# Editing a nanobody against a molybdopterin-binding protein

The target was a molybdopterin-binding protein from Bacteroidota, or possibly one domain of it.

Target sequence: MKKISIAIALFISTQTMAQTPLAPTENFSIEGKTDQPKTISLTDLKGLAVVHIDSLVITNHLHQKKSVLKNITGVLLKDVLEKVIITQPNPKLLSEYYFVCIASDNYKAVFSWNELFNNELGKHVMIITGVDGKTGQAMDSRIALISPTDEATGRRYVKGLQKIIIERAL

The site centred on the target's stretch from V50 to L56, which is mostly strand. Alongside lay helical E120 and K123, strand residue M126, and loop residues N71, H124, P148 and T149. The binder was a nanobody, numbered here sequentially along its chain rather than by an antibody scheme.

Starting nanobody sequence: QVQLVESGGGLVQAEGSLRLSCLVSGDVSSSAIYGWYRQAPGKQREFVARIFGNGTKMYADSVRGRFTISKDNSKKTLYLQMGSLQPEDTAVYYCRLVSYGDYWGQGTQVTVSS

Predicted starting complex, target first:
Amino acid sequence: MKKISIAIALFISTQTMAQTPLAPTENFSIEGKTDQPKTISLTDLKGLAVVHIDSLVITNHLHQKKSVLKNITGVLLKDVLEKVIITQPNPKLLSEYYFVCIASDNYKAVFSWNELFNNELGKHVMIITGVDGKTGQAMDSRIALISPTDEATGRRYVKGLQKIIIERAL
Amino acid sequence: QVQLVESGGGLVQAEGSLRLSCLVSGDVSSSAIYGWYRQAPGKQREFVARIFGNGTKMYADSVRGRFTISKDNSKKTLYLQMGSLQPEDTAVYYCRLVSYGDYWGQGTQVTVSS
């Protein structure tokens, strides 16, 4: 009786392995190695410098064209993260920190502290709030993240950005 | 050993157009990032436009839809096509190259009269 119930629950769990559809996000949290975790809404992005990209080809890991994002509007990820206090014992150790950016469907992309704050990359990694003439509530994912200089731009295209976790290398 | 020389600045009436050029010399990475920046009197230098090695173009909000960045690899020249110019666009315009190093030109003056 108990064995059958456990087996049914396990099979039900595996039968629900299909990924849920991407849920759009209207905010995301910043958590982990910070004394002041935050929730960042579309409204909270006001006041940051706005940048635009006319078009960006999204490629998969094989460099094949999958889509083209047009009329992209957003803010730099580094400008959002500059408002966050990283919990660290010594500022020399910041080079050991990284950010795990997590979509609502659990897709993940990683940026190091050095990539964002000690490299030119940080001047073009964007949180985007408008694509293809759609903004805010009209945008399919509402909040997304892109890294437009990546060779495979789809690798770090995080749609429905839900969470950024600040971590330190072991 | 990268050098950048801007040209094409000048005086123009509001709603007018200008095309800035930046001649690039020296050894440049295929992943180099080219850009235009500007500095108005009494203000900090600000980003205007950027073109990446993959051809992707990025613009500041204040110039979107009016300015176009481009490059001609055969002529080693970066361009900024500026349309619908307003007095607020008055500034010294600098081209920038991020390659094996971070390089700036000396700037070219753009003055937009009302």
């Amino acid at each position: 009786m108990k064995k059958i119930s456990i087996a049914i629950a396990l099979f039900i769990s595996t039968q629900t392995m299909a990924q849920t559809p991407l849920a759009p996000t209207e905010n995301f949290s910043i958590e982990g190695k910070t004394d002041q975790p935050k929730t960042i809404s579309l409204t909270d992005l006001k006041g940051l410098a706005v940048v635009h990209i006319d078009s960006l080809v999204i490629t998969n890991h094989l460099h094949q064209k999958k889509s083209v994002l047009k009329n992209i509007t957003g803010v730099l990820l580094k400008d959002v993260l500059e408002k966050v206090i990283i919990t660290q014992p010594n500022p020399k150790l910041l080079s050991e920190y990284y950010f795990v950016c997590i979509a609502s469907d659990n897709y993940k992309a990683v940026f190091s502290w050095n990539e964002l704050f000690n490299n030119e990359l940080g001047k073009h990694v964007m949180i985007i709030t408008g694509v293809d003439g759609k903004t805010g509530q009209a945008m399919d994912s509402r909040i997304a993240l892109i890294s437009p200089t990546d060779e495979a731009t789809g690798r770090r295209y995080v749609k429905g950005l839900q969470k950024i976790i600040i971590e330190r290398a072991l | 050993q990268v050098q950048l020389v801007e040209s094409g600045g000048g005086l123009v009436q509001a709603e007018g157009s200008l095309r800035l050029s930046c001649l690039v010399s020296g050894d440049v990475s295929s992943s180099a990032i080219y850009g235009w920046y500007r500095q108005a009197p009494g203000k900090q230098r600000e980003f205007v436009a950027r073109i990446f090695g993959n051809g992707t173009k990025m613009y500041a909000d204040s110039v979107r839809g009016r300015f176009t960045i481009s490059k001609d690899n055969s002529k080693k020249t970066l361009y900024l096509q500026m349309g619908s110019l307003q007095p607020e666009d008055t500034a010294v315009y600098y081209c920038r190259l991020v390659s094996y190093g971070d390089y700036w030109g000396q700037g070219t003056q753009v003055t937009v009269s009302s």

The nanobody met the target mainly through CDR2 and the nearby framework, with some help from CDR3. All structures and effects on binding described here were computed, and none was measured in an experiment. Each step made one edit to the best design so far and was judged against it.

## Step 1: T56→Q

The binder's T56, in CDR2, packed against the target's I53 and L56. With glutamine there, the design was predicted to bind far worse, and the edit was dropped. The variant could not be placed reliably on the target. A long, polar side chain probably suited this hydrophobic patch less well than compact threonine.

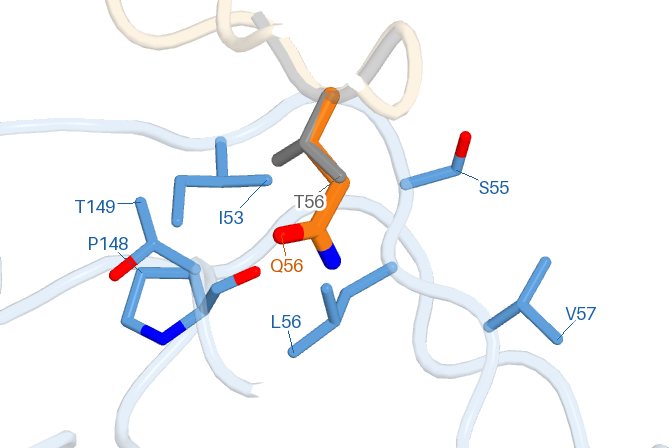
T56→Q, overlaid on the earlier design's pose near target I53, L56 and P148, with the old side chain gray, the new one orange and target residues blue. Here and below, any dashes link polar atoms that lie close in one sampled model; some don't hold up in repeat predictions, and the text doesn't count them.

## Step 2: M58→S

M58, also in the binder's CDR2, lay against target V51, I53, H124 and M126. Predicted affinity was much lower with serine, so methionine stayed. No trustworthy binding arrangement emerged. Methionine bridged separate segments of the target, and a short hydroxyl side chain likely could not fill that largely nonpolar space.

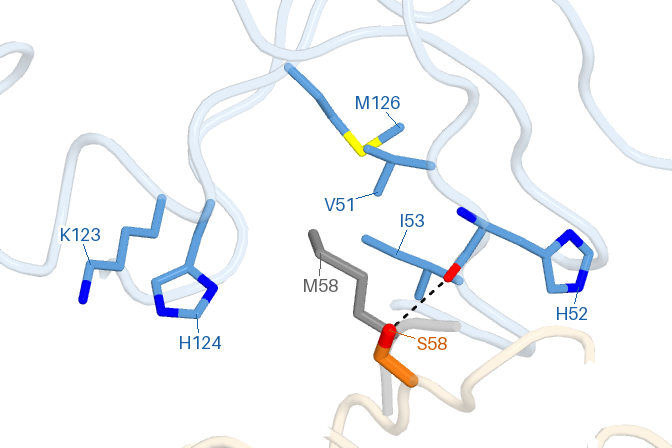
M58→S beside target V51, I53, H124 and M126.

## Step 3: N54→Q

In CDR2, the binder's N54 hydrogen-bonded to the backbone of target P148. Changing it to glutamine sent computed binding sharply down, and the edit was discarded. The variant's position on the target was uncertain. Glutamine keeps the amide but adds a methylene, which may have carried that group past its partner.

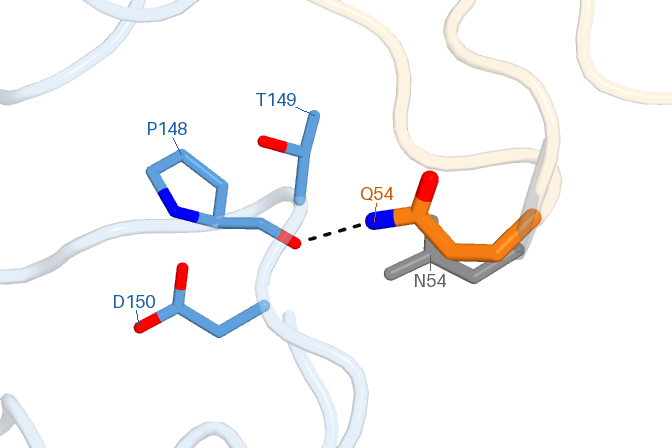
N54→Q near target P148, T149 and D150.

## Step 4: M58→A

Alanine replaced the binder's M58, which rested on target V51, I53, H124 and M126. This was a far poorer predicted binder and was set aside. Again there was no dependable model of the complex. Alanine is nonpolar, so serine's hydroxyl was probably not the whole problem: both lacked methionine's reach.

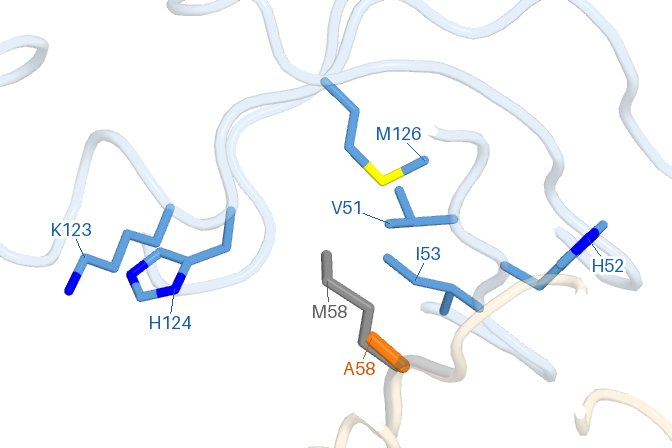
M58→A, overlaid on the earlier design's pose among target V51, I53, H124 and M126.

## Step 5: F52→W

The ring of F52, in the binder's CDR2, packed on target H124 and T149. With tryptophan, the nanobody was predicted to bind much worse, and phenylalanine was retained. The variant found no convincing placement. Its larger, fused ring may have been too bulky to sit between these target loops.

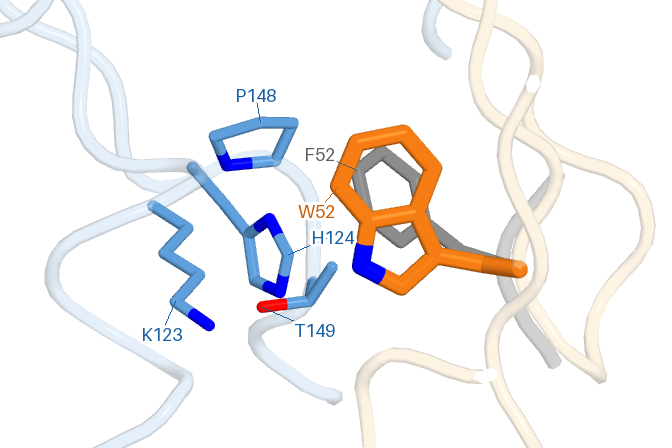
F52→W near target K123, H124, P148 and T149.

## Step 6: A32→G

A32, in the binder's CDR1, had no steady contact with the target. Predicted affinity was higher with glycine, and this variant became the best design so far. G32 made no steady contact either, so the contacts did not explain the gain. Glycine allows extra backbone conformations and might have helped CDR1 settle.

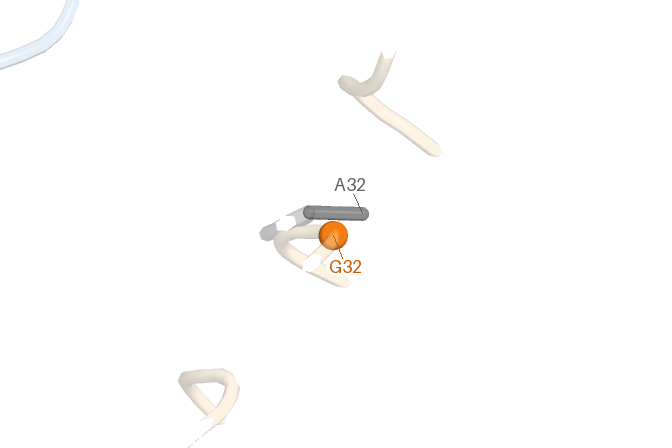
A32→G, with no target residue close enough to be drawn.

## Step 7: T56→V

In the design carrying G32, the binder's T56 packed against target I53. Valine raised computed binding, and the edit was carried forward with G32. V56 still packed on I53. Valine has nearly threonine's shape, with a methyl replacing the hydroxyl, so it probably matched its hydrophobic neighbour better without demanding the room that glutamine did.

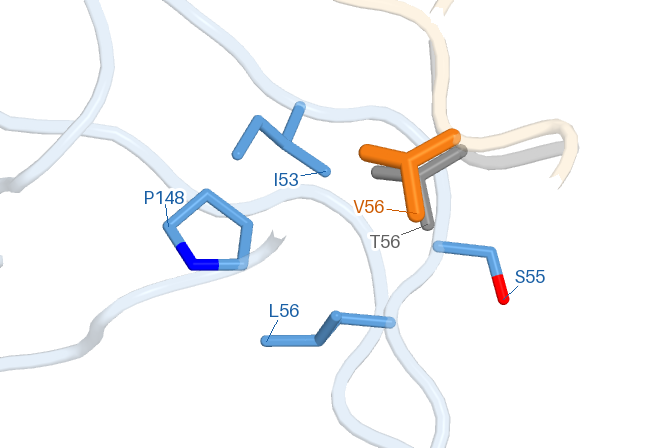
T56→V near target I53, S55, L56 and P148.

## Step 8: F52→W

Tryptophan was tried again at binder position 52, now alongside G32 and V56, where phenylalanine still touched target H124 and T149. The variant was a much poorer predicted binder and was not kept. This time it could be placed, and W52 touched the same residues. The contacts alone did not explain the loss, though excess bulk remained plausible.

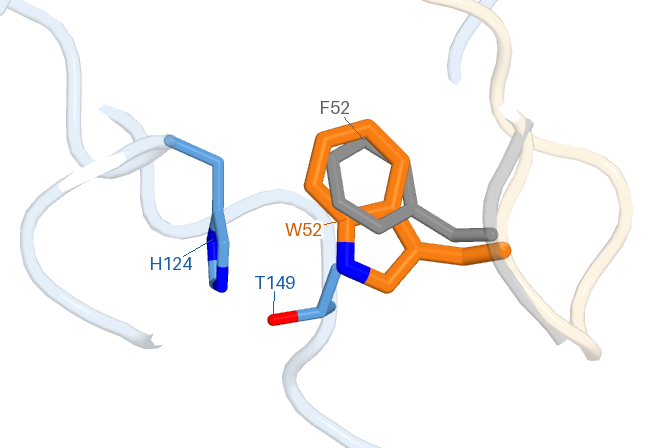
F52→W against target H124 and T149.

## Step 9: F52→L

Leucine next replaced the binder's F52 against target H124 and T149. Predicted affinity was about the same, and the best design so far kept phenylalanine. L52 preserved the packing on both residues. This suggested that the spot needed a moderately sized hydrophobic group, which did not have to be aromatic.

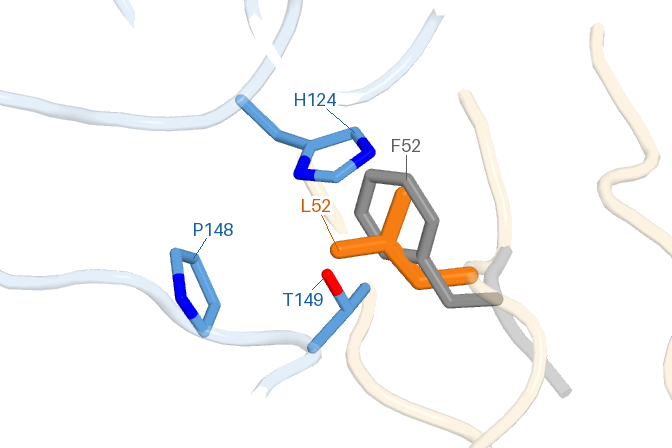
F52→L near target H124, P148 and T149.

## Step 10: M58→L

The binder's M58, still seated on target V51, I53, H124 and M126, was changed to leucine. Computed binding fell steeply, so the edit was rejected. No reliable complex was obtained. Leucine resembles methionine in size and hydrophobicity but is branched, so the site probably depended on a long, flexible, unbranched shape.

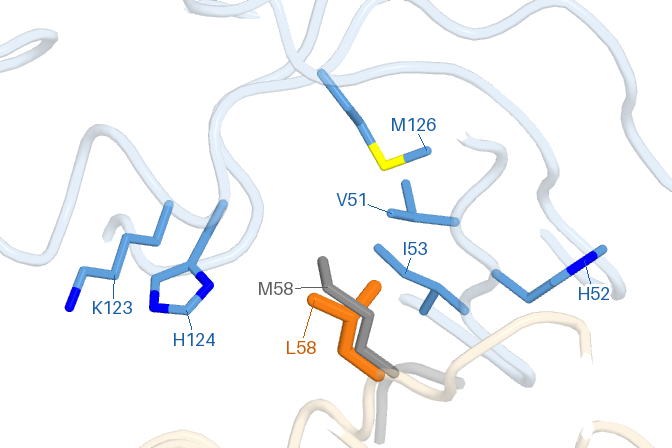
M58→L among target V51, I53, H124 and M126.

## Step 11: Y59→G

Y59, in the binder's CDR2, formed a backbone-to-backbone hydrogen bond with target H52. The glycine variant was predicted to bind far worse and was dropped. That bond survived, and the G59 backbone made a further hydrogen bond to H52. In the binder's framework, F47 gained packing on target V51, while D61 lost its hydrogen bond to target H52. That loss may have mattered, and glycine may also have loosened a segment that paired with the target's strand.

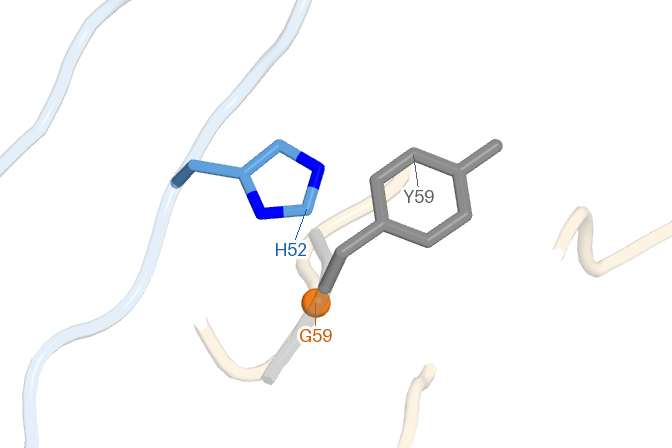
Y59→G beside target H52.

## Step 12: Y59→S

Serine was then tried in place of the binder's Y59, whose backbone paired with target H52. Predicted affinity was lower, though by less than with glycine, and tyrosine stayed. The backbone bond persisted, and the binder's framework residue R64 gained a hydrogen bond to target T73, so the contacts did not account for the decline. Tyrosine may have braced this segment, with serine giving less support and glycine less still.

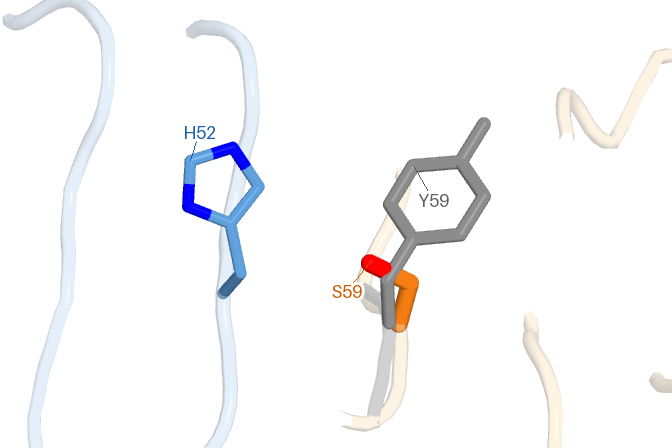
Y59→S beside target H52.

## Step 13: M58→N

Asparagine replaced the binder's M58 in its seat among target V51, I53, H124 and M126. The result was a far poorer predicted binder, and methionine remained. How the variant would sit was unresolved. Shorter and polar, asparagine probably lacked the long nonpolar reach that serine, alanine and leucine had also failed to supply.

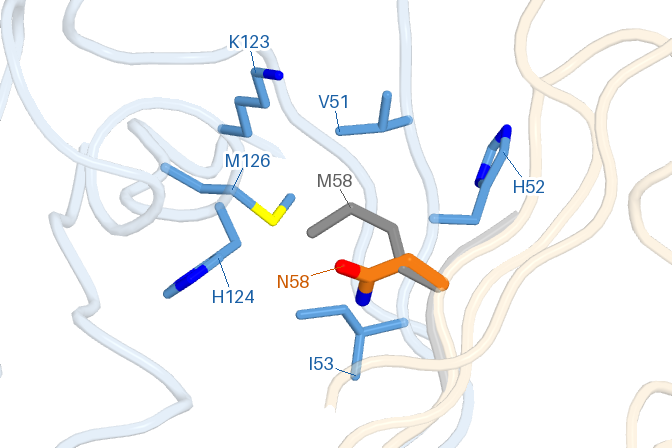
M58→N, overlaid on the earlier design's pose near target V51, I53, H124 and M126.

## Step 14: D102→E

D102, in the binder's CDR3, did not steadily touch the target. With glutamate the nanobody was predicted to bind better, and E102 joined G32 and V56 in the best design so far. It made no steady target contact either. The edit lengthened the side chain while keeping its charge, and the contacts left the gain unexplained.

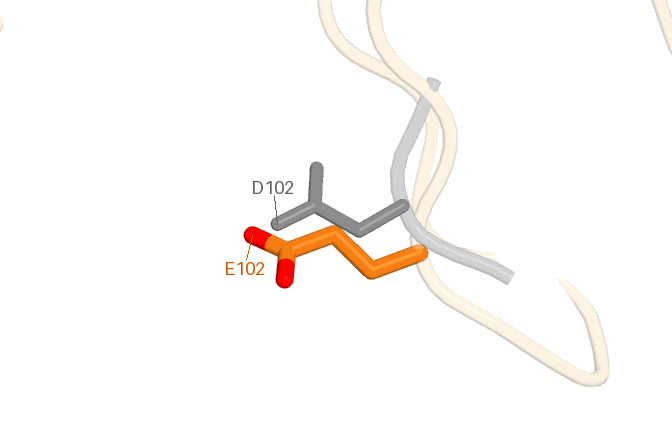
D102→E, with no target residue near enough to be shown.

## Step 15: K57→E

In the best design so far, the binder's CDR2 residue K57 shared a backbone-to-backbone hydrogen bond with target D54. Glutamate drove computed binding far down, and lysine was kept. The backbone bond disappeared and E57 lay close to the likewise negative D54, although the binder's V56 gained packing on target L56. Charge repulsion probably disrupted the backbone pairing.

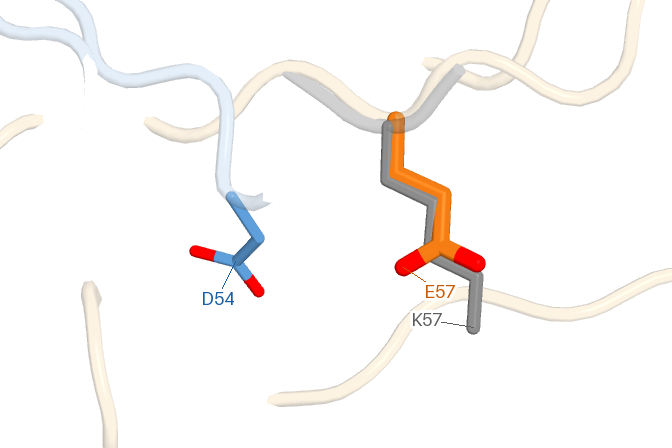
K57→E beside target D54.

## The final design

The best design overall carried A32→G, T56→V and D102→E. It was predicted to bind far better than the starting nanobody, and its interface was modelled with confidence.

Final nanobody sequence: QVQLVESGGGLVQAEGSLRLSCLVSGDVSSSGIYGWYRQAPGKQREFVARIFGNGVKMYADSVRGRFTISKDNSKKTLYLQMGSLQPEDTAVYYCRLVSYGEYWGQGTQVTVSS

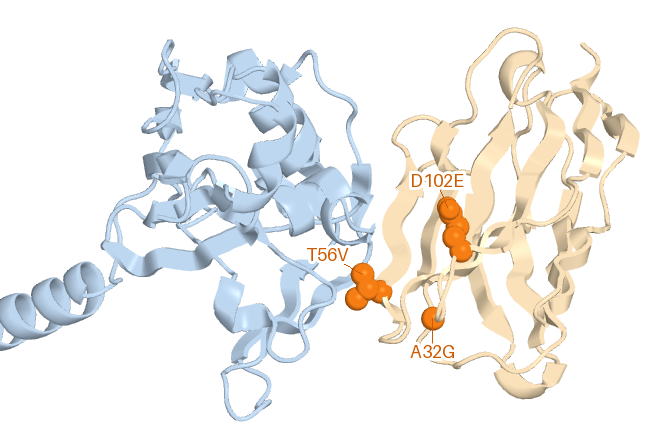
The whole final complex, with the target pale blue, the binder pale orange and the side chains that differ from the start as orange spheres.

## What this target wants from a binder

The predictions favored a binder that ran along the target's strand, with the backbones of its K57, Y59 and D61 bonded to target D54, H52 and V50, respectively. Binder R50 and N54 bonded to the backbones of target K123 and P148, and binder R96 formed a salt bridge with target E120, although edits never tested R50, D61 or R96.

Among binder side chains, the predictions favored methionine at 58, compact hydrophobic valine at 56, phenylalanine or leucine at 52, asparagine at 54, lysine at 57 and tyrosine at 59. They also favored glycine at 32 and glutamate at 102, for reasons the contacts did not reveal.

They weighed against small, polar or branched replacements at binder position 58, tryptophan at 52, glutamine at 54 or 56, small residues at 59, and a negative charge at 57 beside the target's D54.